Designing a minibinder against the phosphatase KdsC

A phenylalanine sits at the heart of this site on KdsC, the 3-deoxy-D-manno-octulosonate 8-phosphate phosphatase from Planctomycetota. Its backbone lies on a strand open to pairing, and its ring lies near the face of a helix. All structures and binding outcomes described here were computed, and none was measured in an experiment.

Target sequence: MDFSNIKMLVMDVDGVLTEGTVVIHEDGSESKFFSLVDGHGIKMWQRAGFRTALISGRASNATTVRAEQLGIEHVQQGCKKKLPAFEKLLDDMDMNADEVVYMGDDLLDLPLVRRAAFGVAVANAVNELKEHADYVTDKPGGRGAVREVIELVLKSTGHWDELMQRYLV

Starting minibinder, 82 residues: SNEDDENSVELDQQMGIRELDNGDVLIFFFFIETIRGKEYRAIEELLLHTPEGFTEEDNEETEETFERELAKFLKMVEEAEQ

Predicted complex (target, then binder):
Amino acid sequence: MDFSNIKMLVMDVDGVLTEGTVVIHEDGSESKFFSLVDGHGIKMWQRAGFRTALISGRASNATTVRAEQLGIEHVQQGCKKKLPAFEKLLDDMDMNADEVVYMGDDLLDLPLVRRAAFGVAVANAVNELKEHADYVTDKPGGRGAVREVIELVLKSTGHWDELMQRYLV
Amino acid sequence: SNEDDENSVELDQQMGIRELDNGDVLIFFFFIETIRGKEYRAIEELLLHTPEGFTEEDNEETEETFERELAKFLKMVEEAEQ
């Protein structure tokens, strides 16, 4: 796979950044649990000059906080249909689908996986998404799937060795 | 082993994020380290008062707390393994 045209990673949240679990508390508030290794990967991705965005069917302030922590450029939440949200995101960011890696876990992600230059299904994705993905991760969502894809692209595009200098001191 | 550099990131550490009724944000850090089949775990909490929403200062406090508490956790594991 040639990643030389890739400029942006667009991710689902539930089942990709998380394991797909949401804790709903007695007062109606929600907790979500995110991988720190994915977060570090996202910071490396951004340091290499690449862009990031989220598209979520579920609206959650936990997602908003996480996106702010990670400096994620564009966040669309509460999407009943992801394809119109994806098309709007591309227009707003002046990007083409052939510049995008998309990561998803379920059927709502299928149109995006099919349109992205590199469509990714996480290990925990439904079989129908995996069948149409260009790549299926070894790591599940919320447990390193995002980091796995980031490393794959950064190594292939030659950014990984430069980024590693920070740690090889 | 030359693969040890990813172990702090690969400690299956997770961050839980919860917005409370009053708009404050509760952060949970879940630390886990497995050495020779023995599993060590810790949970640390950070309550952020965010009346105007989550800020860069809140993010800095979160990062500083994470690094401090992770260092404490790793030291505790090291002492337990001696």
């Amino acid at each position: 796979m040639d990643f030389s045209n890739i400029k942006m990673l667009v991710m689902d949240v539930d089942g990709v950044l998380t394991e797909g679990t949401v804790v709903i508390h007695e007062d109606g508030s929600e907790s979500k649990f995110f991988s720190l290794v994915d977060g570090h990967g996202i910071k490396m991705w951004q340091r290499a000059g690449f862009r990031t965005a989220l598209i979520s069917g579920r609206a959650s302030n936990a997602t908003t906080v996480r996106a702010e922590q990670l400096g994620i450029e564009h966040v669309q939440q509460g999407c009943k249909k992801k394809l119109p949200a994806f098309e709007k995101l591309l227009d707003d960011m002046d990007m083409n689908a052939d510049e995008v890696v998309y990561m998803g876990d379920d059927l709502l992600d299928l149109p995006l996986v099919r349109r992205a230059a590199f469509g990714v299904a996480v290990a925990n994705a439904v079989n129908e998404l995996k069948e149409h993905a260009d790549y299926v991760t070894d790591k599940p969502g919320g447990r390193g799937a995002v980091r796995e894809v980031i490393e794959l692209v950064l190594k292939s595009t030659g950014h990984w060795d430069e980024l590693m200098q920070r740690y090889l001191v | 082993s030359n693969e040890d550099d990813e172990n702090s990131v690969e400690l299956d550490q997770q961050m839980g994020i919860r917005e409370l009724d009053n708009g404050d944000v509760l952060i949970f850090f879940f630390f886990i380290e497995t050495i020779r089949g023995k599993e060590y775990r810790a949970i640390e909490e950070l309550l952020l008062h965010t009346p105007e929403g989550f800020t860069e200062e809140d993010n800095e406090e979160t990062e500083e707390t994470f690094e401090r508490e992770l260092a404490k956790f790793l030291k505790m594991v090291e002492e337990a393994e001696q």

In the starting design, the binder's first strand ran alongside that phenylalanine, F34, with binder Q13, M15 and I17 forming backbone hydrogen bonds to target L36, F34 and K32, respectively. The binder's second strand, loops and first helix added contacts around this pairing. Each round introduced mutations into the template, meaning the best design up to that point.

Round 1 tested F66->Y, and predicted binding stayed about the same. This residue in the binder's first helix rested against target L36 as either phenylalanine or tyrosine. The shared ring presumably supplied the contact, with the hydroxyl adding little, and the template kept F66.

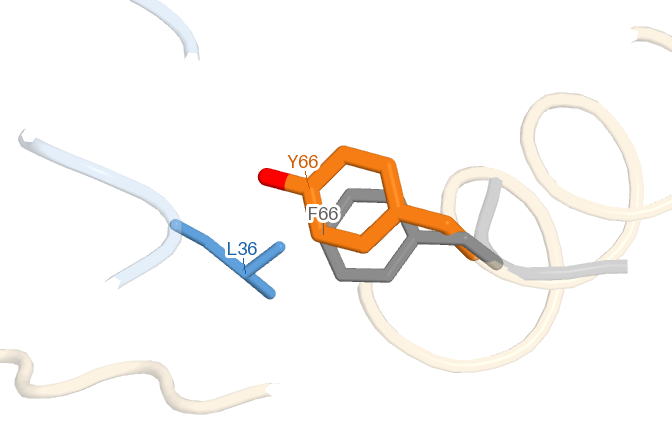
Binder mutation F66->Y beside target L36, with the old side chain in gray, the new one in orange and the target in blue. Only one of the repeated predictions is pictured each time, with dashes for its possible hydrogen bonds; the text counts only contacts that most of the models share.

In round 2, M15->K gave a far poorer predicted binder. The methionine had reached from the first strand to target L36 and Q69, whereas the lysine variant could not be placed reliably on the target. Lysine is similarly long and flexible, so a likely cost was bringing a charge into a sheltered spot beside a leucine.

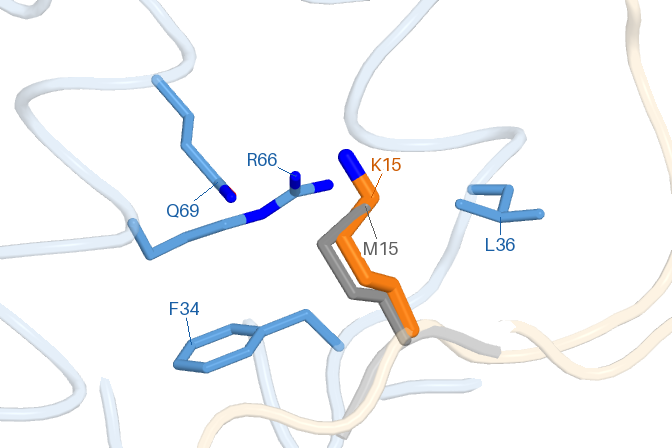
Binder mutation M15->K with target F34, L36, R66 and Q69.

Round 3 introduced Q14->K, which made neither a better nor a poorer predicted binder. On the first strand, the glutamine had touched target F34 and hydrogen-bonded to the backbone of target G142. Lysine instead formed a salt bridge with target E19 but also approached the positive target R143. Attraction and repulsion may have cancelled, and Q14 was retained.

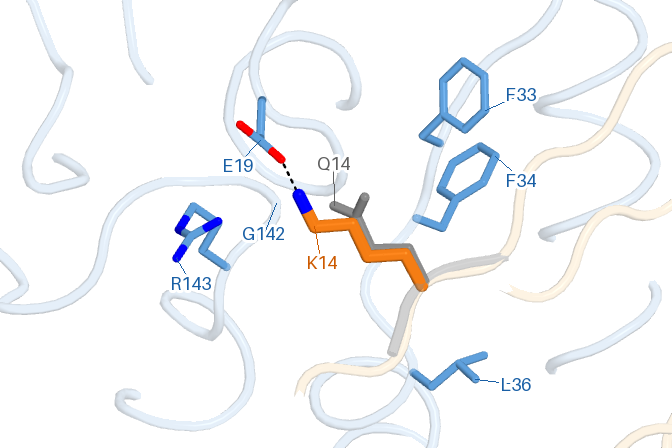
Binder mutation Q14->K with target E19, F34, G142 and R143.

With D21->P, round 4 produced a better predicted binder. The aspartate, in a binder loop, had lain against target D27, putting like charges close together. Proline kept the contact without the charge. Relief of that repulsion is a plausible explanation, though proline may also have stiffened the loop. This variant became the template.

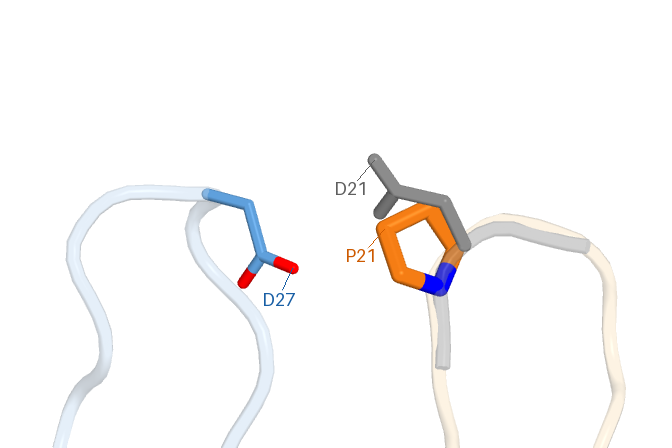
Binder mutation D21->P next to target D27.

The mutation in round 5 was Q14->Y, and the result was a much poorer predicted binder. Glutamine had lain against target F34, but no dependable complex emerged with tyrosine. Since lysine had been tolerated here, the position seemed to accept slender, flexible side chains more readily than a broad, rigid ring.

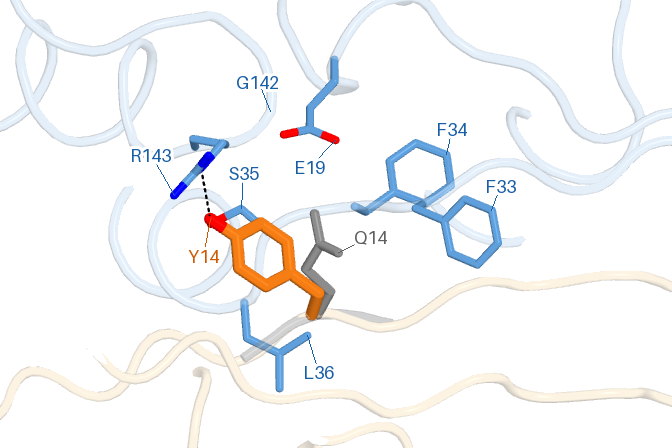
Binder mutation Q14->Y among target E19, F33, F34 and R143.

Round 6 made the mutation F54->I and left predicted binding essentially level. In this binder loop, phenylalanine had covered V65 and Q69 on the target helix, and isoleucine reached target E68 as well. Elsewhere, binder Q14 gained a hydrogen bond to target E19 and binder M15 met target R66. However, binder Q13 lost its backbone bond to target L36, and binder N59 no longer leaned on target Q69. The gains and losses apparently balanced, and F54 stayed.

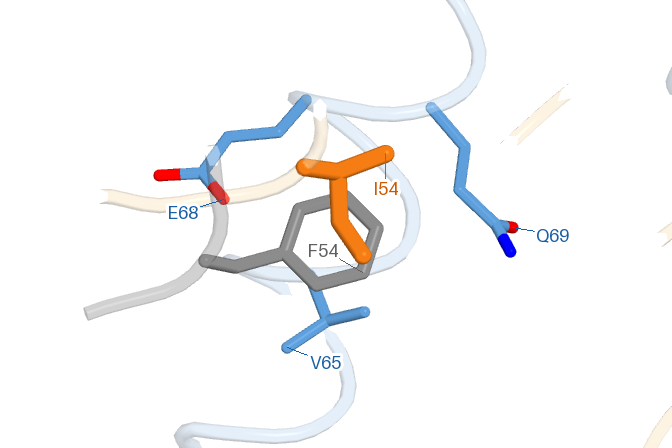
Binder mutation F54->I with target V65, E68 and Q69.

Round 7 combined G16->N/I27->V, giving a predicted binder comparable to the template. On the first strand, glycine had only grazed target K32 and F33. Asparagine hydrogen-bonded to target S31 and the K32 backbone and lay against F33, which binder Q14 now also touched. On the second strand, shortening isoleucine to valine removed a faint contact with target Q69. The added hydrogen bonds may merely have replaced bonds to water, or the mutations may have offset each other. Neither was kept.

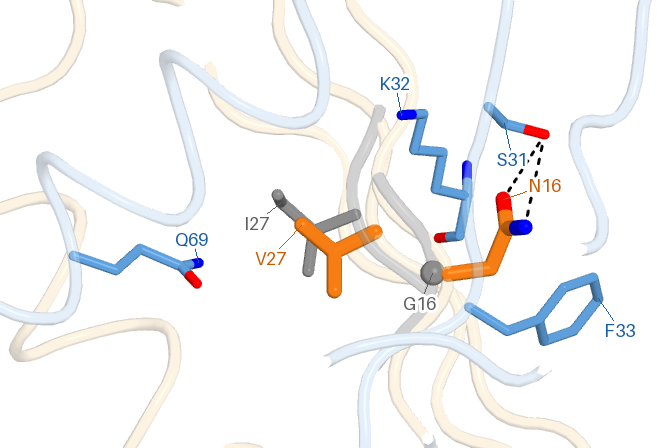
Binder mutations G16->N/I27->V with target S31, K32, F33 and Q69.

In round 8, E19->Y/F66->Y yielded a better predicted binder, and both mutations entered the template. The binder's E19, on the first strand, had hydrogen-bonded to target N61. Tyrosine gave up that bond but stayed against N61, while binder Y66 preserved the contact with target L36. Binder D12 gained a hydrogen bond to target S35 and a contact with V37, and binder Q14 exchanged its contact with target F34 for a hydrogen bond to target E19. Because F66->Y alone had been neutral in the starting design, Y19 was the likelier contributor, perhaps by offering the target helix a broad, uncharged surface.

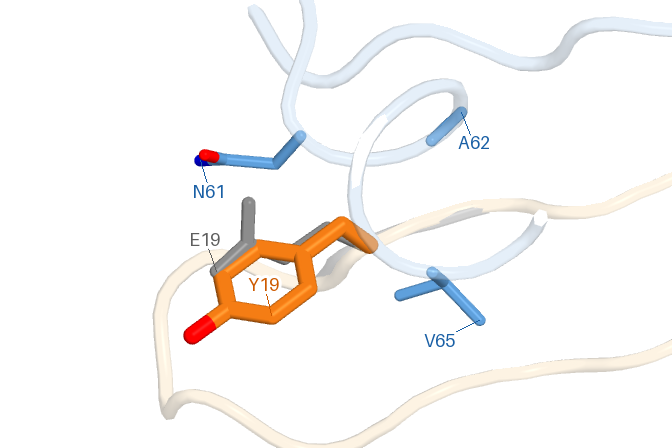
Binder mutation E19->Y with target N61, A62 and V65.

Round 9 brought together R18->F/Y19->D/F30->N, and the variant was a far poorer predicted binder. In the template, R18 formed a salt bridge with target D27, hydrogen-bonded to S29 and lay along H25 and S31. Binder Y19 met target N61, and binder F30, on the second strand, met target F33. The variant had no trustworthy placement. Losing a positive charge and replacing aromatic contacts with small polar groups could each have hurt, so no single mutation could be blamed.

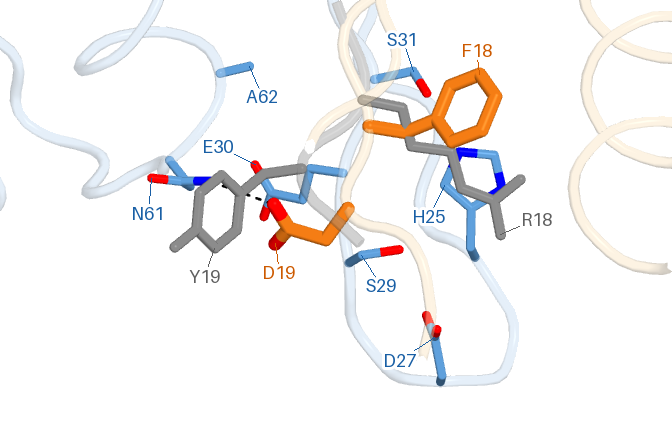
Binder mutations R18->F/Y19->D with target H25, D27, S29, S31 and N61.

The pair I17->V/P21->R in round 10 made a much poorer predicted binder, whose position on the target was uncertain. Binder I17 had nestled among target F34, A62, V65 and R66, spanning strand and helix, and the shorter valine may have left a gap. Arginine might have been expected to suit target D27, but it also removed any loop restraint from proline. The two effects were not separated.

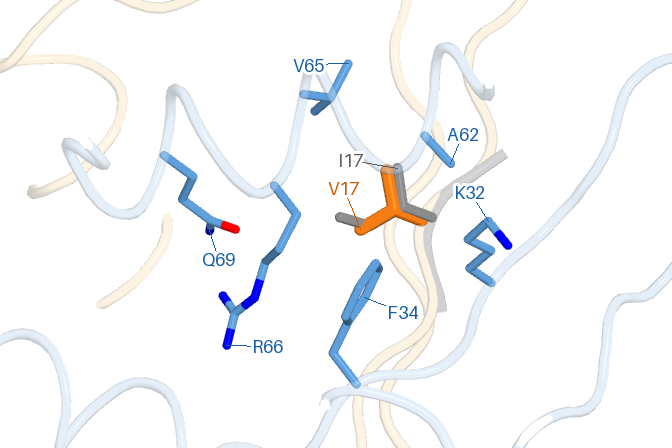
Binder mutation I17->V among target F34, A62, V65 and R66.

Round 11 tested D12->I/F28->I/F30->V, and this better predicted binder became the template. On the second strand, F28 had scarcely reached target S31, whereas I28 joined V30 against target F33, the ring that F30 had contacted before. On the first strand, D12 had hydrogen-bonded to target S35 and the backbone of L36 and V37, while I12 only brushed target R143. The contacts alone did not explain the gain. Isoleucine and valine both favor strands and may have steadied the binder's sheet, but the credit belonged to the set.

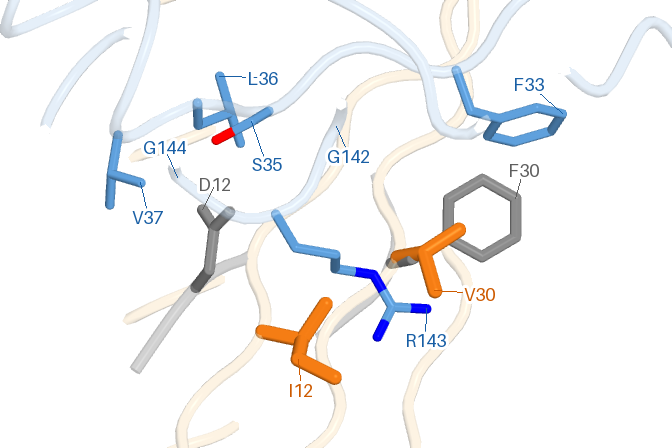
Binder mutations D12->I/F30->V with target F33, S35, L36, V37 and R143.

After F54->L in round 12, predicted binding was about unchanged. Leucine held on to target V65 but lost Q69, as did binder M15 and N59. Meanwhile binder Q14 regained target F34, and binder Y66 reached target H40. As with isoleucine, another hydrophobic side chain in this loop seemed to redistribute contacts without net benefit, and the template kept F54.

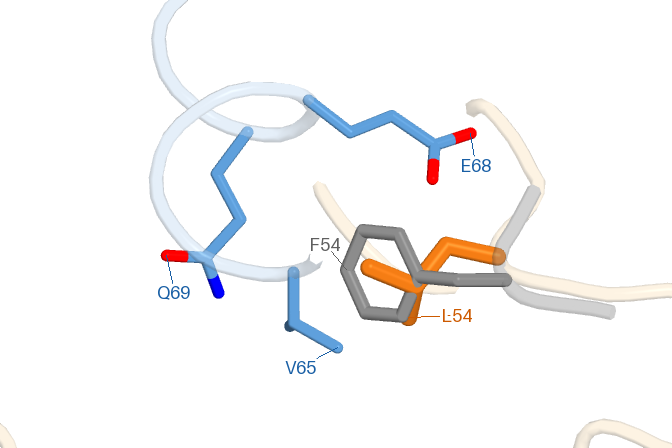
Binder mutation F54->L with target V65, E68 and Q69.

Round 13 tried M15->W, which proved a far poorer predicted binder. Methionine had fitted among target L36, R66 and Q69, and with tryptophan no convincing complex was obtained. Hydrophobic character was evidently not enough, probably because the rigid indole was too large for a space that suited an unbranched chain.

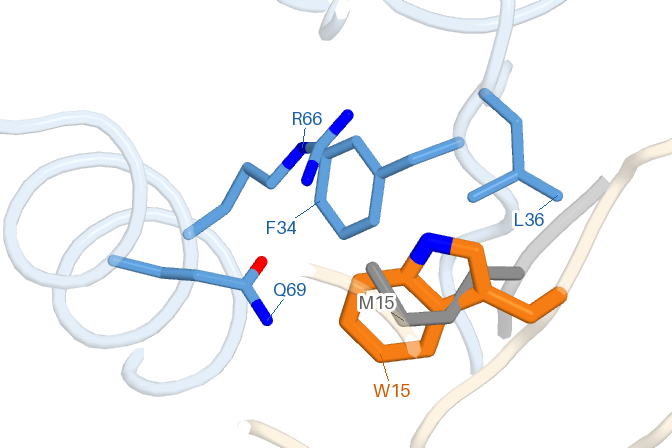
Binder mutation M15->W with target F34, L36, R66 and Q69.

In round 14, R18->Y gave a much poorer predicted binder with no reliable placement. Tyrosine could in principle lie along target H25 and S31, but it could not reproduce the salt bridge to D27 and might have missed the hydrogen bond to S29. This suggested that losing the arginine could have been enough to account for round 9.

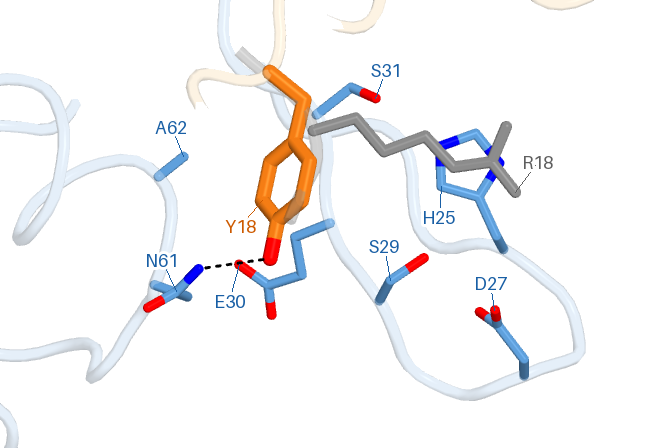
Binder mutation R18->Y with target H25, D27, S29 and S31.

Round 15 paired M15->H/R18->T, and the outcome was a far poorer predicted binder whose bound arrangement remained unresolved. Histidine put a polar ring where methionine had met target L36, R66 and Q69, while threonine lacked the reach and charge to pair with target D27. Either could have been responsible, given the earlier results at both positions.

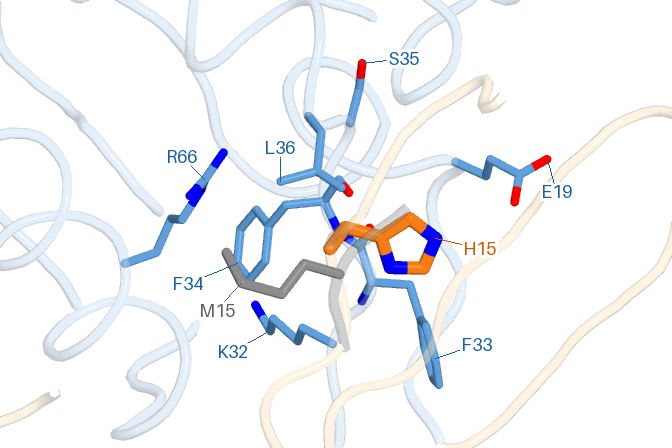
Binder mutation M15->H, laid onto the template's pose, with target F34, L36 and R66.

The best design overall came from round 11. It carried D12->I/E19->Y/D21->P/F28->I/F30->V/F66->Y and was a far better predicted binder than the start, with a confidently modelled interface.

Final sequence: SNEDDENSVELIQQMGIRYLPNGDVLIIFVFIETIRGKEYRAIEELLLHTPEGFTEEDNEETEETYERELAKFLKMVEEAEQ

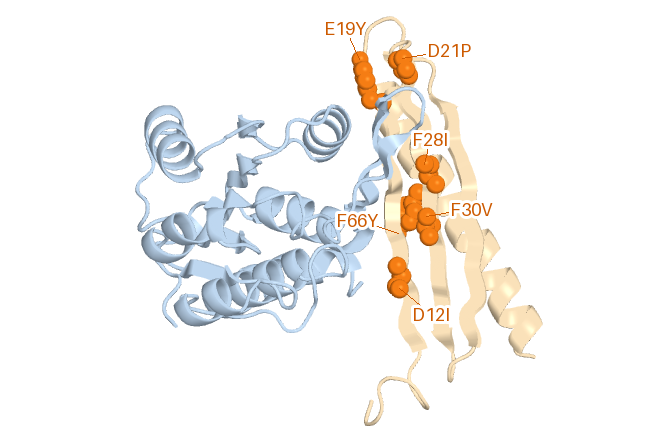
The whole final complex, with the target in pale blue, the binder in pale orange and side chains that differ from the start as orange spheres.

Taken together, the predictions favored a binder strand that paired through positions 13, 15 and 17 with the backbone of target L36, F34 and K32. Along that strand they preferred a flexible, uncharged methionine at 15 and an arginine at 18 to reach target D27 and S29. Isoleucine at 17 filled the space between target F34 and the helix, though it was never varied alone. Around this core, the favored binder had tyrosine at 19 against target N61, proline at 21 beside target D27, and branched hydrophobic residues at 12, 28 and 30, the latter two on target F33.

Binder position 54 accepted phenylalanine, isoleucine or leucine against target V65, and position 66 accepted phenylalanine or tyrosine against target L36. The predictions argued against a charge or ring at binder position 15, a bulky aromatic at 14, loss of the arginine at 18, and an acidic residue at 21 facing target D27.